# Shaping a nanobody against a Pseudomonas DUF1493 protein

The target is a DUF1493 family protein from Pseudomonas: MSLKTAINLDLGCDGADAEQLMQELEELFVIDFIDYDAYRYFQPEGYDVFLKRRAKGRGDKIPLTIGMLYQAIKAKRWDTQELESL

The starting nanobody, numbered sequentially along its chain, is: QVQLQESGGGLVQAGGSLRLTCALSERINGSYNVGWFRQPPGKEREFVASLNWGSSDTHYTDSVKGRFTISRDNAENTLYLQMNSLKTEDTAVYYCAAKSVFSRSPNEEDLYWGQGTQVTVSS

All structures and effects on binding described here are computed predictions, not laboratory measurements.

## CDR3 and its neighboring loops

The first design, G35->M + S103->H + P106->V, is predicted to impair binding. In the starting nanobody, G35 of CDR1 grazes target F50, while in CDR3, P106 rests against target Y47 and S103 has no steady partner. The mutant cannot be placed confidently on the target, and no single mutation can be blamed. The starting sequence stays.

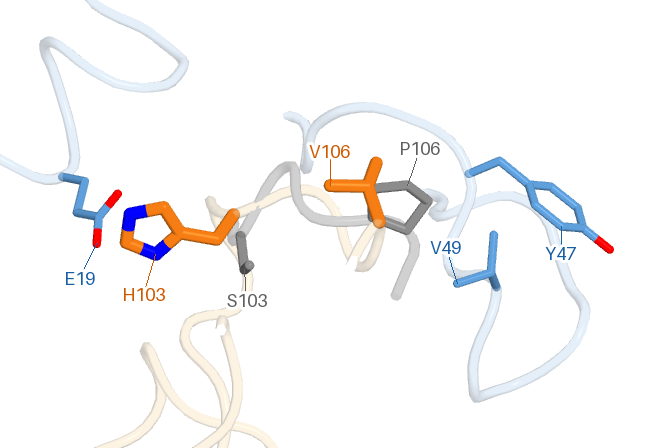
P106->V and S103->H are shown with target E19, Y47 and V49, with old side chains in gray, new ones in orange and target residues in blue. Each close-up shows one of several predicted models, with close polar atoms joined by dashes; only those that persist from model to model count as bonds in the text.

With S100->N in CDR3, the modelled interaction gets stronger. Serine hardly reaches target E19, whereas the longer asparagine hydrogen-bonds to it. Further hydrogen bonds link binder S31 to target E19, binder N33 to target D48, and the backbones of binder V101 and target E45. These apparently outweigh lost packing against target Y47 and V49, and this becomes the best design so far.

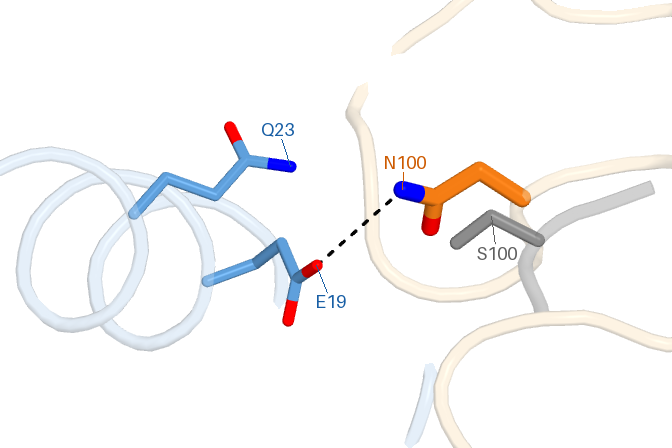
S100->N is shown with target E19 and Q23.

G54->R in CDR2 is disfavored by the calculation and is dropped. Glycine only brushes target D37, while arginine lies against target D35 and D37, forming a salt bridge with D35 and a hydrogen bond to its backbone. Binder V101 loses its contact with target A55, but the contacts do not readily explain the setback.

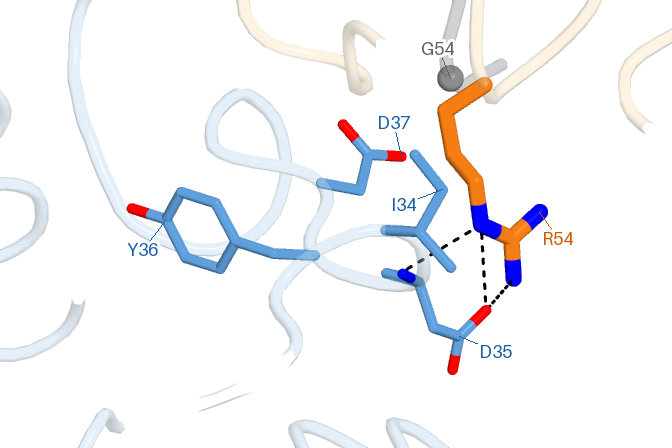
G54->R is shown beside target I34, D35, Y36 and D37.

G30->E + S31->D + A98->L is predicted to be strongly deleterious, and no reliable pose emerges. Beforehand, G30 of CDR1 shares a backbone hydrogen bond with target Y36, S31 bonds to target E19, and A98 of CDR3 skims target F50. Two new carboxylates may be repelled by this acidic surface, although the bulkier leucine could also contribute.

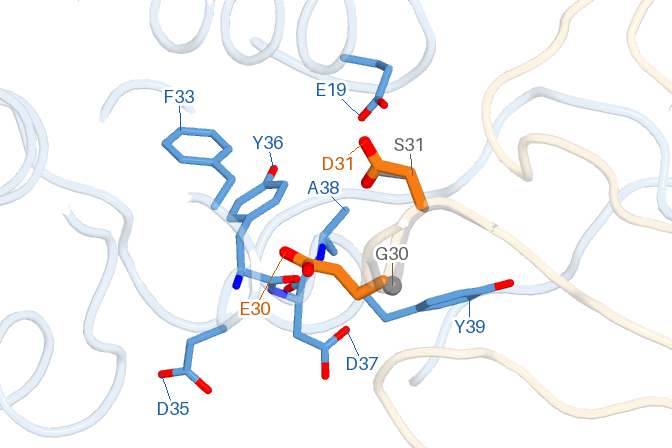
G30->E and S31->D are laid onto the earlier design's pose, near target E19, D35, Y36 and D37.

The CDR3 pair K99->I + N100->I underperforms in silico. Binder K99 leans on target V49, and isoleucine extends that packing to target F50. Binder I100 still touches target E19, but its side chain cannot hydrogen-bond, and the bonds to target D48 and E45 also vanish. Lost polar pairing is a plausible cost, though the two mutations are not separated.

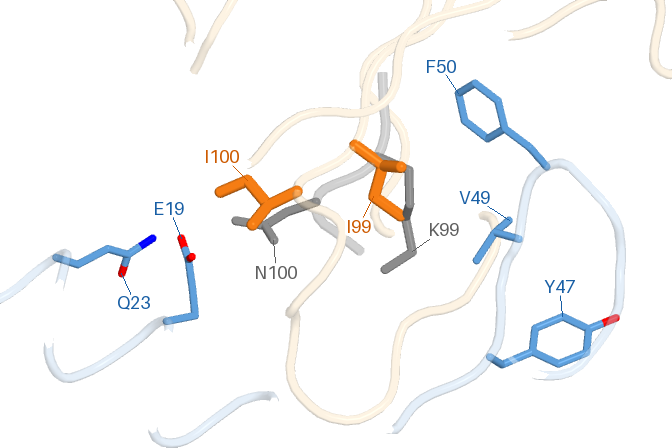
K99->I and N100->I appear with target E19, V49 and F50.

N33->V in CDR1 is predicted to be neutral and is not adopted. Valine keeps asparagine's packing against target F50 but gives up its hydrogen bond to target D48, suggesting that this bond adds little.

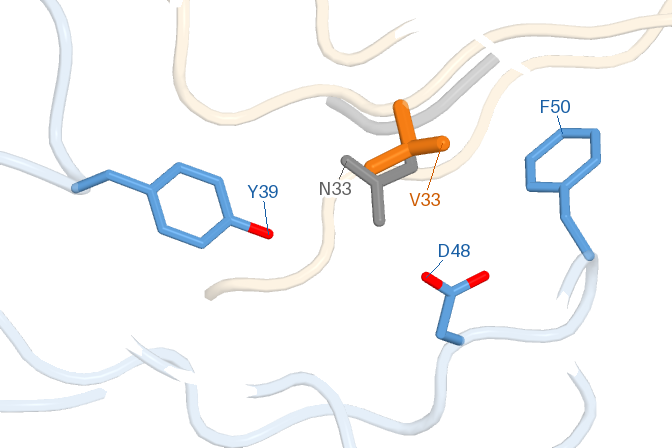
N33->V is shown with target Y39, D48 and F50.

After F102->K in CDR3, the modelled interaction gets much weaker. The phenylalanine nestles among target E19, A38, Y39, F42, Q43 and P44, and its backbone bonds to that of target A16. With lysine, the binder has no dependable placement. A flexible, charged chain is probably a poor substitute for a broad ring here, even with an acid nearby.

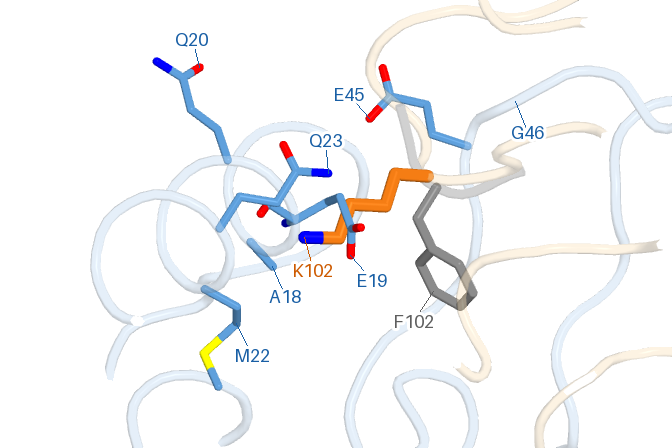
F102->K is laid onto the earlier design's pose, near target A18, E19, M22 and E45.

N33->A leaves predicted binding about the same, so the best design so far still carries only S100->N. Like valine, alanine keeps contact with target F50 and loses the bond to target D48. Some CDR3 contacts also go, including the salt bridge from binder R104 to target E45, without evident cost.

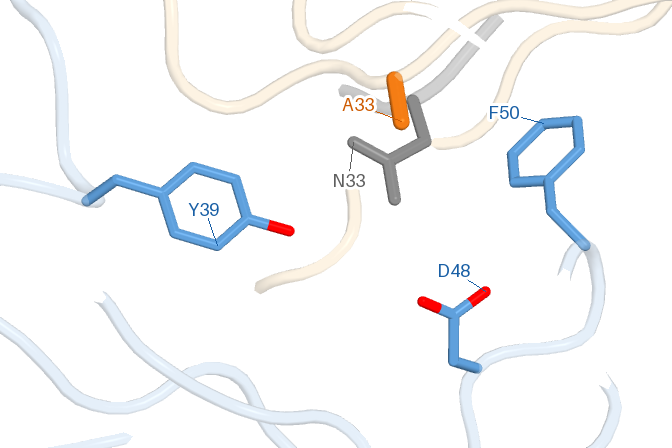
N33->A is shown with target Y39, D48 and F50.

## CDR1 and CDR2 along target residues 22 to 37

S31->F + P106->Q is predicted to improve binding, and both mutations are carried forward. Binder position 31 trades its hydrogen bond to target E19 for broad packing against target M22, Q23, E26, F33 and Y36. CDR1 rearranges its contacts: N29 now bonds to target E26, and G30 switches its backbone partner from target Y36 to F33. In CDR3, P106 had no steady contact and glutamine only grazes target G46, Y47 and V49. The ring looks the likelier contributor, but this design does not isolate it.

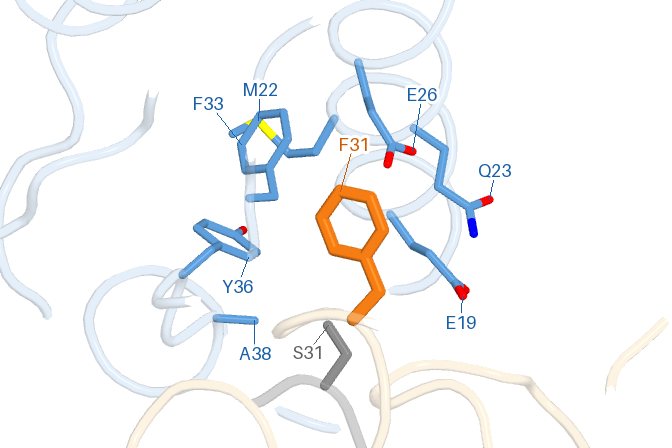
S31->F is shown among target M22, Q23, E26, F33 and Y36.

On this new background, G54->R is strongly disfavored by the calculation. The glycine sits lightly against target I34, D35 and Y36, and the arginine version yields no trustworthy pose. There may be too little room for a long side chain beside this target loop.

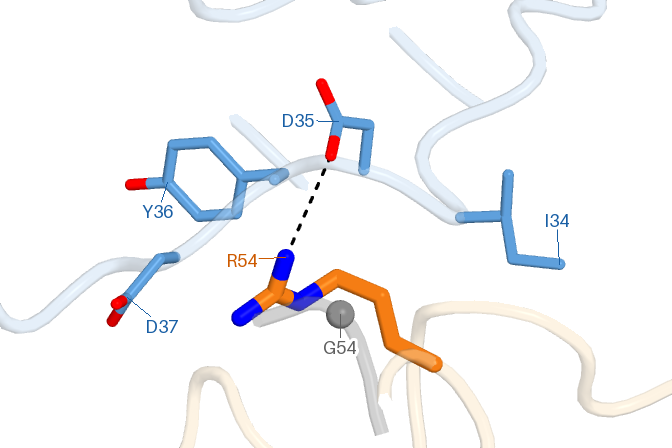
G54->R appears next to target I34, D35, Y36 and D37.

## The central contacts and their surroundings

The CDR3 charge reversal K99->E is predicted to be beneficial and joins the best design so far. Lysine lay against target V49 and F50, whereas glutamate forms a salt bridge with target K56, which also gains a hydrogen bond from the binder's S103 backbone. Binder N100 loses its bond to target E19, and CDR2 loses its links to target R58. Engaging K56 seems to be worth that price.

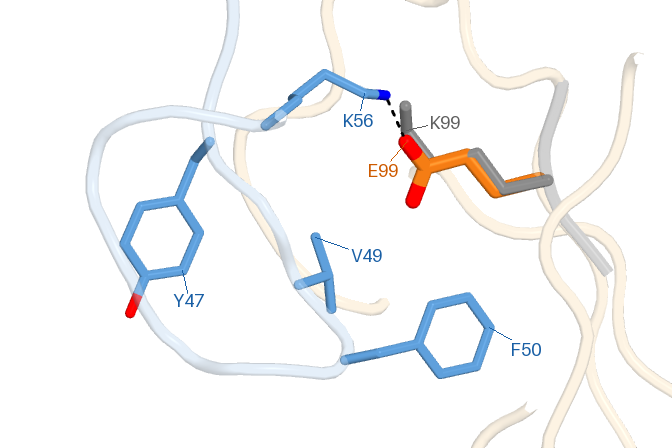
K99->E is shown with target Y47, V49, F50 and K56.

Adding G54->R to this design is predicted to impair binding severely. Glycine's light contact with target I34, D35 and Y36 again gives way to an uncertain pose. This fits crowding at CDR2, which a mutation in CDR3 would not be expected to relieve.

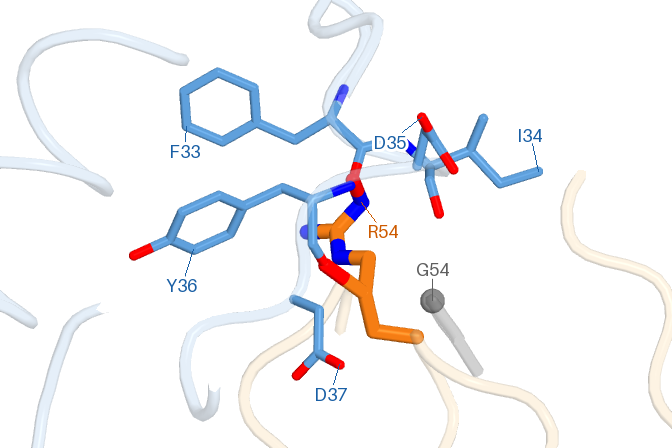
G54->R is shown along target residues F33 to D37.

With G35->F + N100->K, the modelled interaction gets weaker. The new CDR1 ring presses on target F50, which glycine scarcely reached, but binder N33, F47 and S50 all lose their contact with it. Binder K100, like the asparagine, only skims target E19 and Q23, and it forms no salt bridge. The ring may displace target F50 from its seat, though lysine's share is unknown.

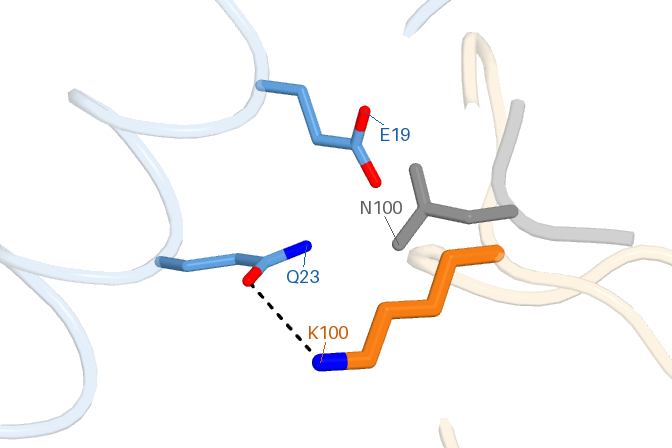
N100->K is shown with target E19 and Q23.

F31->Y in CDR1 underperforms by a wide margin in silico. Tyrosine retains most of the ring's contacts and adds hydrogen bonds to target E26 and the backbone of target M22 and Q23. However, it no longer packs against M22, and binder N29 leaves target I34. Burying a hydroxyl means stripping away its water and finding extra space, which may cost more than the new bonds repay.

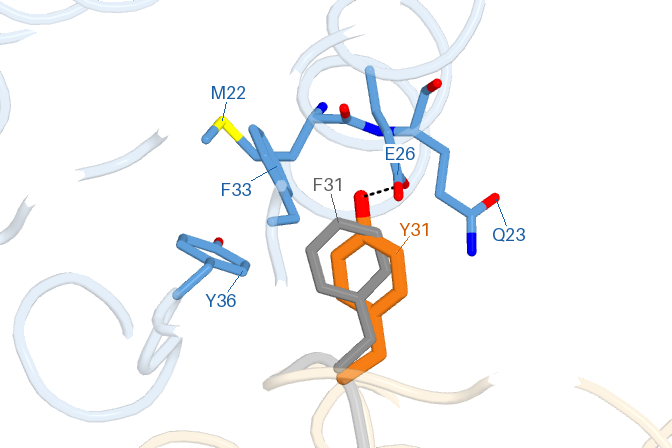
F31->Y is shown among target M22, Q23, E26, F33 and Y36.

N33->V + G54->R + A98->L, spanning all three CDRs, is predicted to be highly deleterious. In the best design so far, N33 bonds to target Y39 and rests on target F50, G54 brushes the target loop around D35, and A98 grazes F50. The mutant has no convincing pose. Earlier single mutations make arginine the main suspect, but leucine is never tested alone.

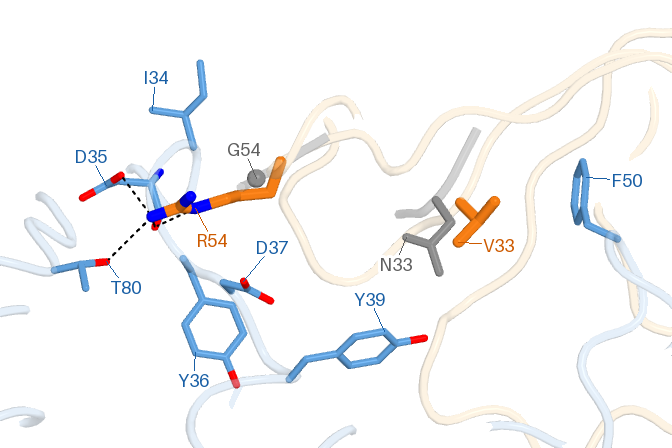
G54->R and N33->V appear with target D35, D37, Y39 and F50.

## CDR3 along target residues 44 to 56

E99->Q makes the modelled interaction far weaker. Glutamine is about the size of glutamate but uncharged, and it exchanges the salt bridge with target K56 for hydrogen bonds to the backbone of target Y47 and V49. CDR1 also loses contacts with target F33 and I34. So close a substitution suggests that the negative charge itself matters.

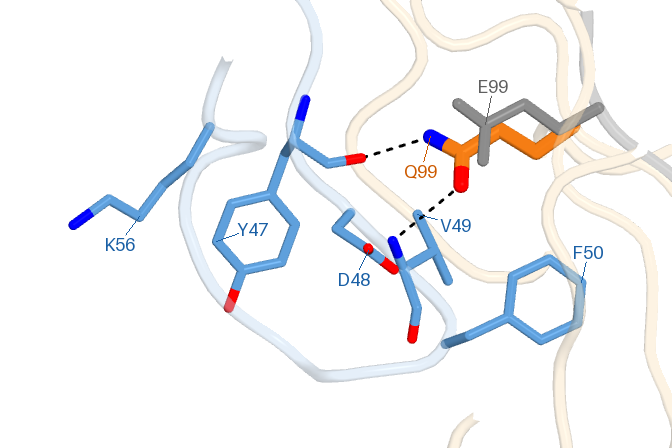
E99->Q is shown with target Y47, V49 and K56.

The calculation heavily disfavors F102->R + S105->W. Binder F102 packs among target A18, E19, A38, F42 and P44, while arginine offers just a hydrogen bond to target Q23. Binder position 105 swaps a backbone bond with target Y47 for packing against target A16 and E45, and the salt bridge to target K56 breaks. Losing the ring probably hurts, as with F102->K, though tryptophan may add to the damage.

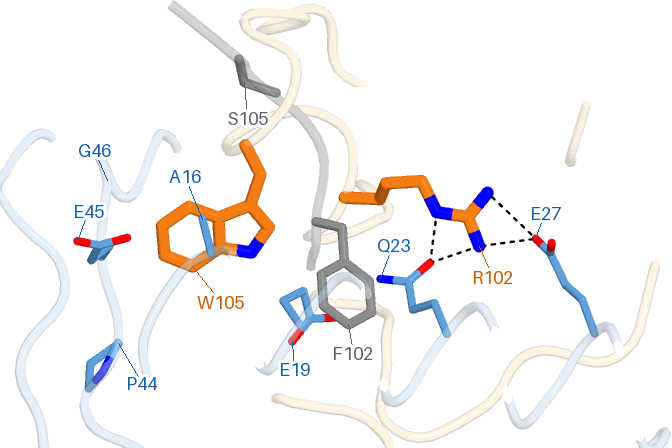
F102->R and S105->W are shown near target A16, Q23 and E45, with the old binder laid onto the new pose.

N107->E is predicted to impair binding and is set aside. Either side chain makes only glancing contact with target V49, so the local contacts explain little. In the mutant, binder E99 lies close to target D48, and repulsion between these acids may be responsible.

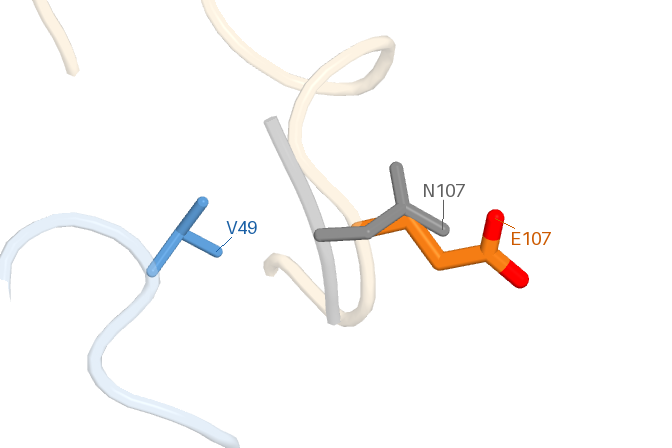
N107->E is shown with target V49.

I28->M + N33->V + R104->D is favored by the calculation, and all three mutations are kept. In CDR1, position 28 still only brushes target I34, while V33 keeps contact with target F50 but loses the bond to target Y39. Binder D104 gives up arginine's salt bridge with target E45, lying against that acid despite their like charges, and bonds to the backbone of target G46. Binder V101 gains target A38, and binder F102 trades target P44 for M22. A better-seated CDR3 could explain the gain, but no one mutation can take the credit.

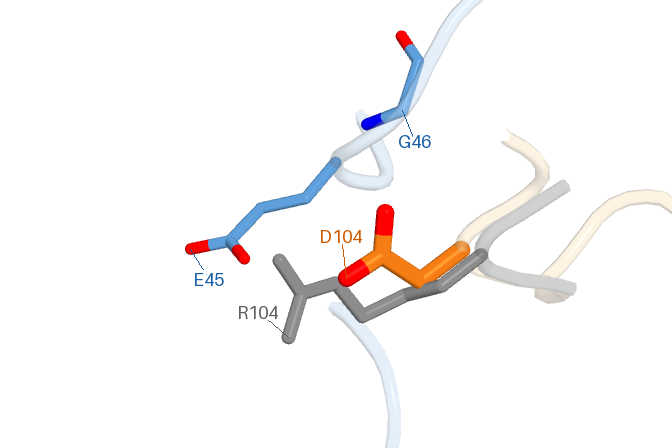
R104->D is shown with target E45 and G46.

## The whole interface

The best design overall carries I28->M + S31->F + N33->V + K99->E + S100->N + R104->D + P106->Q. It far outperforms the starting nanobody in silico, and its interface is predicted with confidence.

Its sequence is: QVQLQESGGGLVQAGGSLRLTCALSERMNGFYVVGWFRQPPGKEREFVASLNWGSSDTHYTDSVKGRFTISRDNAENTLYLQMNSLKTEDTAVYYCAAENVFSDSQNEEDLYWGQGTQVTVSS

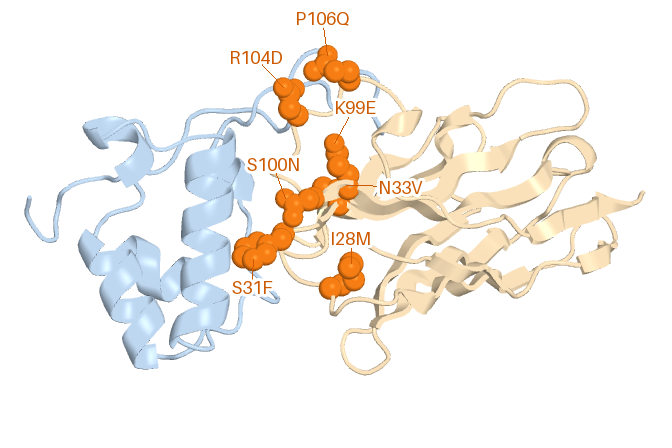
The final complex is shown with the target in pale blue, the binder in pale orange and the side chains that differ from the start as orange spheres.

The predictions favor a binder with two phenylalanine anchors: F31 against target M22, Q23, E26, F33 and Y36, and F102 against target A18, E19, M22, A38 and F42. In return, target F50 is cradled by binder V33, F37, F47, S50, A97 and L111, where position 33 tolerates asparagine, valine or alanine.

Among polar residues, they favor an acid at binder position 99 to pair with target K56. Asparagine is preferred to serine at binder position 100, although its bond to target E19 does not persist. Backbone hydrogen bonds from binder G30 to target F33 and from binder S105 to target Y47 also hold the loops against the surface.

The calculations argue against arginine in place of the binder's G54, a hydroxyl on its F31 ring, a positive side chain replacing F102, loss of the charge at E99, and glutamate at position 107. Bulk at binder positions 35 and 98 and acids at 30 and 31 are also suspect, though tested only in combinations. On this target, extra hydrogen bonds are not predicted to make up for disturbing the aromatic anchors or the salt bridge to K56.